Designing a nanobody against Brugia malayi cystatin cpi-1

The target is cystatin cpi-1 from Brugia malayi: REIRLSRATYNEDDEEIQEVAEKAMEQVNDQTRYRNLYKLVRVISAQTQVVAGIKYYLTILAAPTTCRKGAVGMNPMKCTIDSSKPTKQFKIEVWSAPWQNTFKVTLT

The starting nanobody binder is: QLQLVESGGGLVQAGGSLRLSCTASGSVDYMGWFRQGPGKEREFVAYIRISFGRTYYADSVKGRFTISRDNAKNTLYLQMNSLKSEDTAVYYCAASSSFFGSSYVWGKGTRVTVSS

Predicted starting complex, target first:
């Protein structure tokens, strides 16, 4: 039975939504097979739903950086976006239940 | 170490109101209320992201319960209106000092009993 729970809609520059999307990028990079590390550009759309936790439904825009995944000595915080390469959209679901130590990203 | 102290529980007639309080001893980012009824698992009631003032409610309490915070007192409130027998439970405050903290600290709980 698909849930009838209502979703809340947030604008793209909402600070909480930005924070969640930024955190989600670690798992987006872990779950994709691109060679370069991607960074968040912006959130295109965001909805939330209260379940056993908070479920975020995000469409995000991300861009490749100049950093390659797995490079020796690579510091993700110092990676810069490579503006010569195209951005990509990702649809993700993020389930956050901090009281259960849960933050799980699913690409959809 | 972060400590949480709940208060405000008690016996109340159906249709009545209670206000629960939870005071944190240190800096917190997530605070919320959970409850455990007789023979049931602990369930989410309401919580707040303090940095953003964003609140979330379980569907079973939406429209009846209001979460709020007094920043000066570092205290979270749960205003419970239109109480039902199903709301009978031990109510727990829980909090974490970081958005993605590794563990939550739980209060000892305060008992709410709703009689008919």
């Amino acid at each position: 039975r698909e849930i009838r729970l209502s979703r809340a809609t947030y604008n793209e520059d909402d600070e909480e939504i930005q924070e969640v999307a930024e955190k989600a990028m670690e798992q987006v990079n872990d779950q994709t097979r691109y060679r370069n590390l991607y960074k968040l550009v912006r959130v295109i759309s965001a909805q939330t739903q209260v379940v056993a936790g908070i479920k975020y439904y995000l469409t995000i825009l991300a861009a490749p950086t100049t950093c390659r995944k797995g490079a020796v000595g690579m510091n993700p915080m110092k990676c810069t976006i490579d503006s010569s390469k195209p951005t990509k959209q990702f649809k993700i679901e993020v389930w956050s239940a901090p009281w259960q130590n849960t933050f799980k990203v699913t690409l959809t | 170490q972060l400590q949480l102290v709940e208060s405000g529980g008690g016996l109340v007639q159906a249709g009545g109101s209670l206000r629960l309080s939870c005071t944190a001893s240190g800096s917190v980012d997530y605070m919320g209320w959970f409850r455990q009824g007789p023979g049931k698992e602990r369930e989410f009631v309401a919580y707040i992201r303090i940095s953003f003032g964003r609140t979330y409610y379980a569907d079973s309490v939406k429209g009846r319960f209001t979460i709020s915070r007094d920043n000066a007192k570092n205290t979270l409130y749960l205003q419970m209106n239109s109480l039902k027998s199903e709301d009978t439970a031990v109510y727990y405050c829980a909090a974490s000092s970081s958005f993605f903290g590794s563990s939550y600290v739980w209060g000892k709980g305060t008992r709410v009993t709703v009689s008919s």

All structures and effects here come from computation, not from experiment.

1. Is it correct to expect a binder with Phe52Tyr and Gly101Ser to outperform its parent, the starting design? No, predicted performance is on par, so the parent stays. Either ring at position 52 lies against the target's helical Glu15, Glu16 and Glu19, and the tyrosine adds a hydrogen bond to Glu19. Ser101, like the glycine, only grazes target Asn101. Elsewhere, a new salt bridge comes with some lost packing.

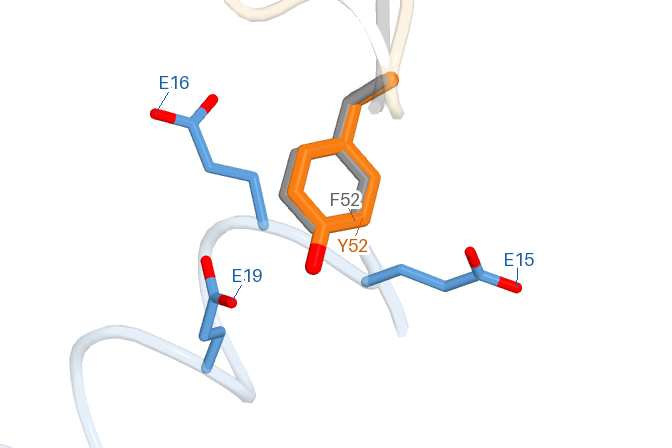
Phe52Tyr beside target Glu15, Glu16 and Glu19, with the old side chain gray, the new one orange and target residues blue. The close-ups each come from a single predicted structure, whose polar contacts are dashed; some don't hold up in repeat predictions, and the text doesn't count them.

2. Would a candidate with Phe52Tyr and Ser103Asn bind less well than the parent? No, it is predicted to bind about as well, and is set aside. Tyr52 again hydrogen-bonds to target Glu19, while binder position 103 makes no lasting contact as either serine or asparagine.

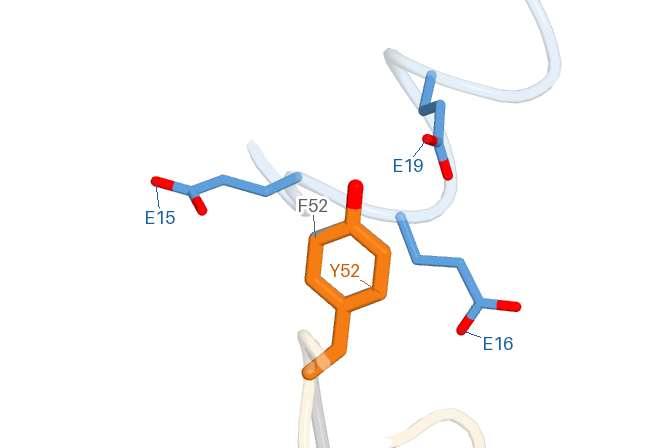
Phe52Tyr with target Glu15, Glu16 and Glu19.

3. How does Tyr56Ile compare with the parent in predicted affinity? It probably falls short, and is dropped. The binder's Tyr56 hydrogen-bonds to target Glu16 and covers Val50 and Ile54 on the target's strands. Isoleucine loses all of this and rests on target Tyr10 instead. Despite new polar contacts elsewhere, the site seems to prefer a ring with a polar tip.

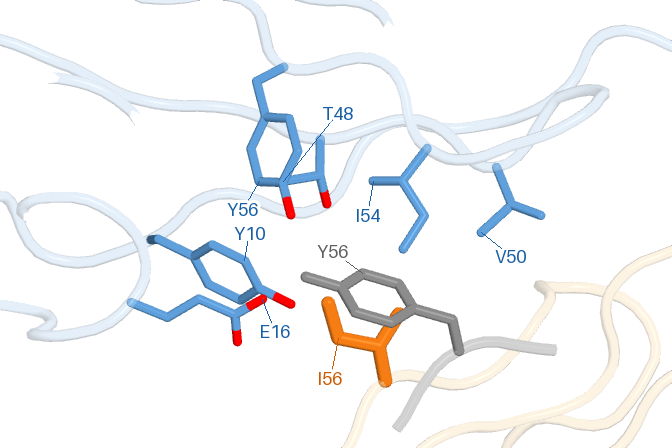
Tyr56Ile among target Tyr10, Glu16, Val50 and Ile54.

4. Are Phe52Asn, Arg54His, Tyr56Leu and Phe99Ile together favourable for binding? No, they are predicted to be highly unfavourable, and the parent stays. They replace the binder's Arg54, which forms salt bridges with target Asp14 and Glu16, and three rings, two of them well packed. Losing both charge and aromatic surface is a plausible cause, but the candidate cannot be placed reliably, and no single change can be blamed.

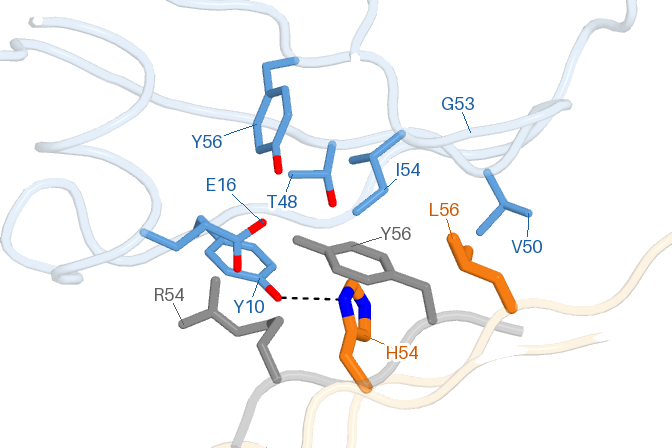
Tyr56Leu and Arg54His near target Tyr10, Glu16, Val50 and Ile54.

5. Do Arg49Ser, Phe52Tyr, Ser98Gly and Gly101Ser make a better binder than the parent? No, the prediction is for a poorer one, which is discarded. Serine cannot reproduce the salt bridge from binder Arg49 to target Glu19. That may contribute, though four residues change at once and the new contacts are too uncertain to interpret.

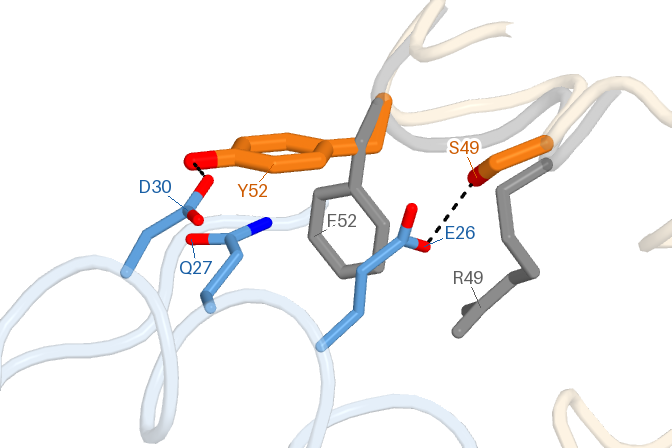
Phe52Tyr and Arg49Ser, with the old binder laid onto the new pose, near target Glu26, Gln27 and Asp30.

6. Is Phe52Tyr with Ser97Thr a gain or a loss for binding? Seemingly a gain, as modelled, and this candidate becomes the parent. Tyr52 makes its hydrogen bond to target Glu19, and binder Tyr56 now also meets target Thr48. Position 97 has no stable contact before or after. Since the same Glu19 bond brings no gain in the first two candidates, the contacts leave this result largely unexplained.

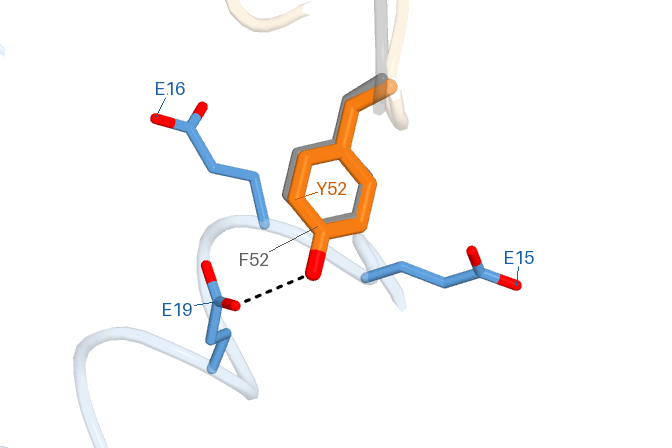
Phe52Tyr next to target Glu15, Glu16 and Glu19.

7. Is it correct to say that a candidate with Val28Thr, Tyr30Gly, Gly53Asp and Gly101Ser outperforms this parent? Yes, it is predicted to, and all four changes carry forward. Gly30 gives up the tyrosine's contact with target Trp99, Thr28 and Asp53 make no steady contact, and Ser101 just brushes target Pro98. The benefit may be indirect, as binder Phe44, Arg49 and Asp59 gain contacts with target Gly53, Glu16 and Ser6, respectively. No one change can take the credit.

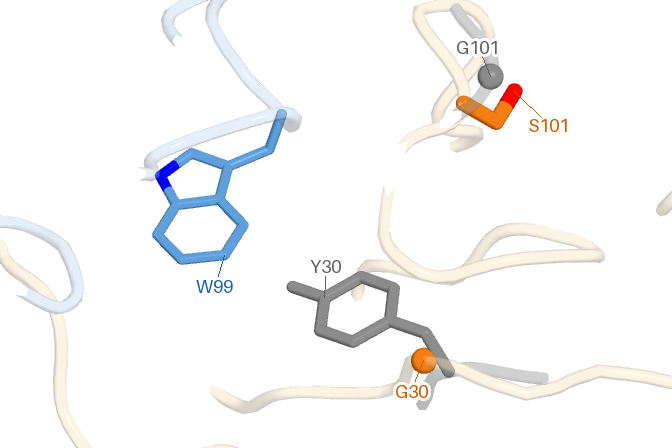
Tyr30Gly and Gly101Ser with target Trp99.

8. Would the Ser102Tyr candidate bind less well than the parent? No, it is expected to bind slightly better, and takes over as parent. The serine only skims the target's loop residues Pro98 and Asn101, whereas the tyrosine settles against both and reaches target Thr102. The broader side chain presumably buries a little more surface.

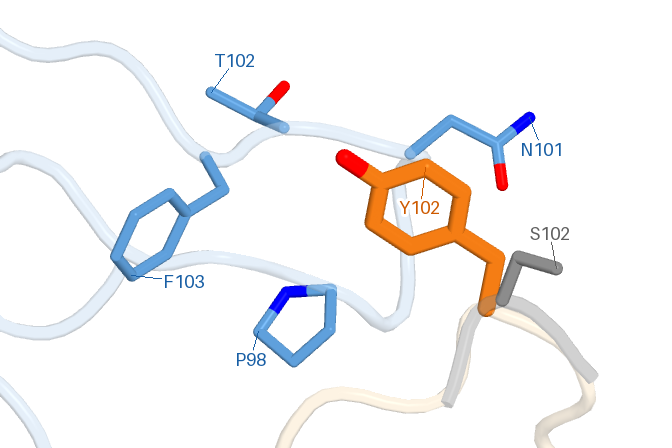
Ser102Tyr beside target Pro98, Asn101, Thr102 and Phe103.

9. How does the reversal Tyr52Phe compare with the parent? Its computed affinity matches closely, and Tyr52 stays. Phenylalanine loses the hydrogen bond to target Glu19 but lies along the same three glutamates. This suggests that the hydroxyl adds little, perhaps because water serves that glutamate equally well.

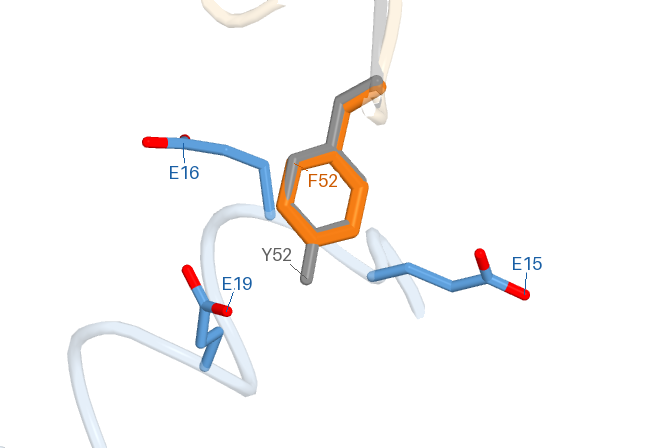
Tyr52Phe beside target Glu15, Glu16 and Glu19.

10. Is Tyr104His a favourable change for binding? It is predicted to be neutral, and is not adopted. Histidine sits against target Pro98 and Trp99 just as tyrosine does, so a smaller flat ring appears sufficient for this loop.

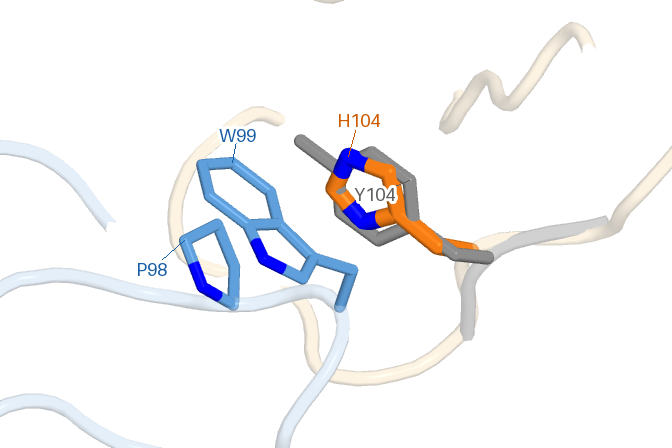
Tyr104His beside target Pro98 and Trp99.

11. Is the version with Asp29Glu, Asp53Gly, Thr97Ala and Tyr102Ser a better binder than the parent? No, it is modelled as poorer, and the parent stays. Ser102 keeps target Asn101 but loses the ring's packing against target Pro98 and Thr102. The other three positions have no steady contact in either form, though they could influence the shape of the binder's loops.

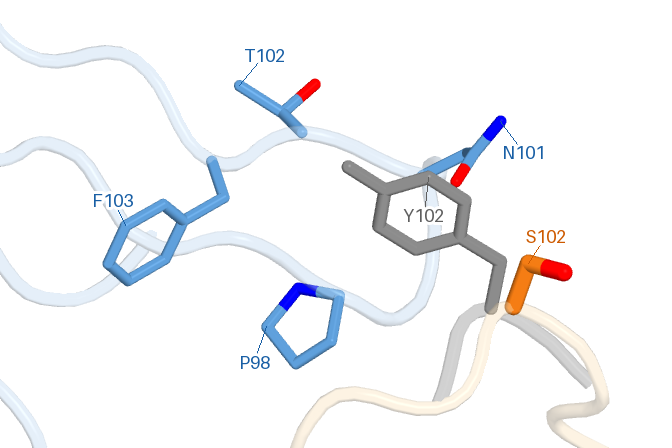
Tyr102Ser with target Pro98, Asn101, Thr102 and Phe103.

12. Is Tyr102Thr a gain or a loss? Seemingly neither in predicted binding, so the tyrosine remains. Threonine retains only target Asn101 among the ring's three partners, which implies that the extra packing is worth little.

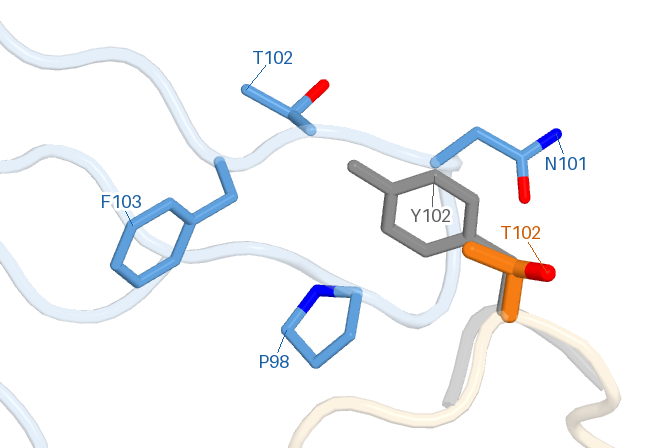
Tyr102Thr with target Pro98, Asn101, Thr102 and Phe103.

13. Is it correct to expect Asp29Glu, Ser51Asn, Asp53Gly and Tyr102Ser to improve on the parent? No, computed performance is on par, and nothing is carried forward. Ser102 again keeps only target Asn101, and the other changed residues make no lasting contact. The poorer candidate 11 shares three of these changes but has Thr97Ala instead of Ser51Asn. That hints at a supporting role for binder Thr97, although Asn51 could instead be compensating.

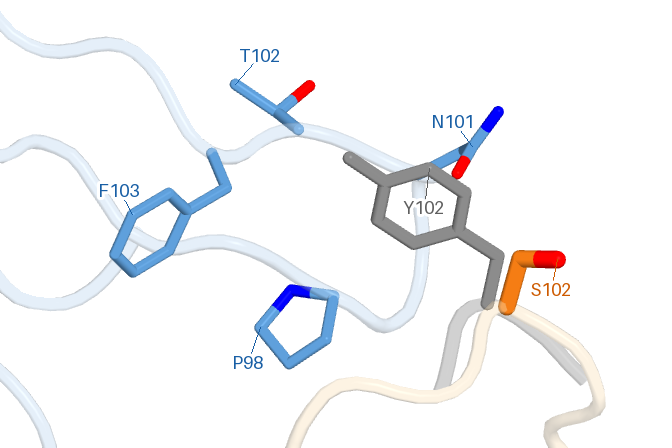
Tyr102Ser near target Pro98, Asn101, Thr102 and Phe103.

14. Would a candidate with Arg49Ser, Ser98Gly, Tyr102Ser and Ser103Asp bind less well than the parent? Yes, less well by prediction, and it is dropped. Ser49 forfeits salt bridges to target Glu16 and Glu19, Ser102 scarcely reaches the target's loop, and binder positions 98 and 103 still lack stable contacts. Lost charge pairing is a likely cause, but both here and in candidate 5, Arg49Ser comes with Ser98Gly, which might loosen the binder's loop.

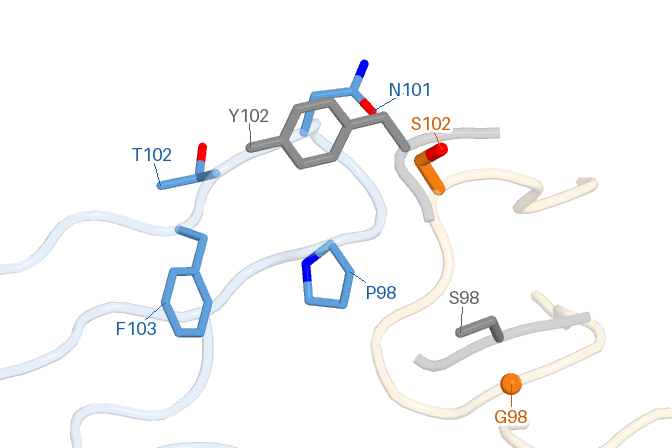
Tyr102Ser and Ser98Gly with target Pro98, Asn101, Thr102 and Phe103.

15. How does Tyr56Trp with Tyr104Ile compare with the parent? It falls short in predicted affinity, and is not kept. Trp56 still covers target Val50 and Ile54, but hydrogen-bonds to target Thr48 instead of Glu16. Ile104 holds target Trp99 and loses Pro98. Either the bulkier ring at 56 or the missing ring at 104 could be responsible.

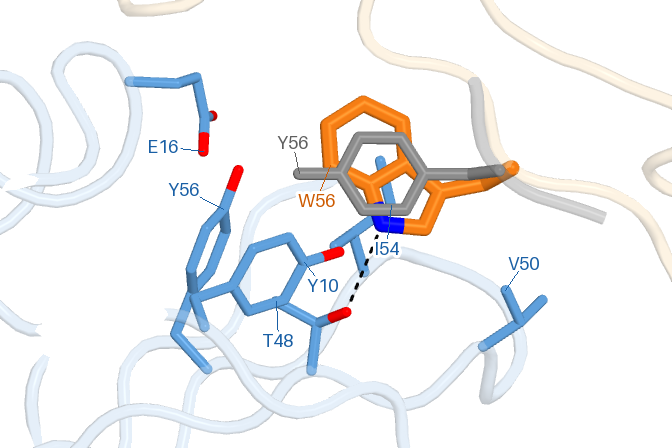
Tyr56Trp among target Glu16, Thr48, Val50 and Ile54.

The best design overall is candidate 8, carrying Val28Thr, Tyr30Gly, Phe52Tyr, Gly53Asp, Ser97Thr, Gly101Ser and Ser102Tyr. It is predicted to bind far better than the starting design, with moderate confidence in the modelled interface.

Its sequence is: QLQLVESGGGLVQAGGSLRLSCTASGSTDGMGWFRQGPGKEREFVAYIRISYDRTYYADSVKGRFTISRDNAKNTLYLQMNSLKSEDTAVYYCAASTSFFSYSYVWGKGTRVTVSS

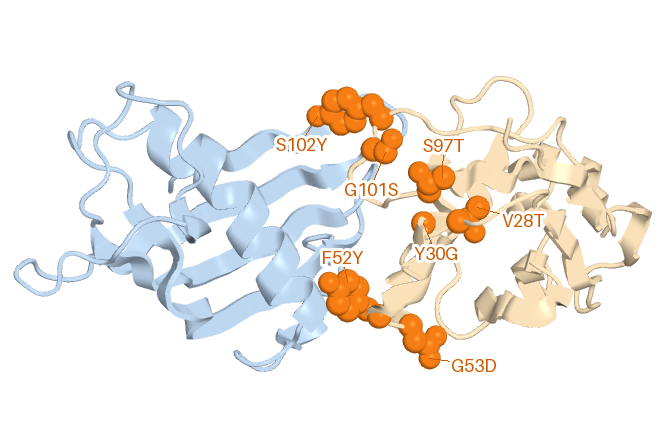
The final complex, with the target pale blue, the binder pale orange and side chains that differ from the start as orange spheres.

What, then, does this target want? At its acidic stretch from Asp14 to Glu19, the predictions favour positive charge from binder Arg49 and Arg54, with either phenylalanine or tyrosine at 52. They favour tyrosine at binder position 56, which links target Glu16 to the hydrophobic Val50 and Ile54. Target Trp99 is surrounded by the binder's aromatic Phe34, Phe44, Tyr47 and Trp106, none of them varied here, and by tyrosine or histidine at 104. Binder Phe99 and Phe100 add packing on the target's strands and helix, and Tyr102 offers at most a slight advantage.

The predictions also favour keeping binder Thr97 and the group of Thr28, Gly30, Asp53 and Ser101, although these hardly touch the target and their separate effects are unresolved. They lean against isoleucine at 56, and disfavour the combinations that remove either arginine or replace Tyr56.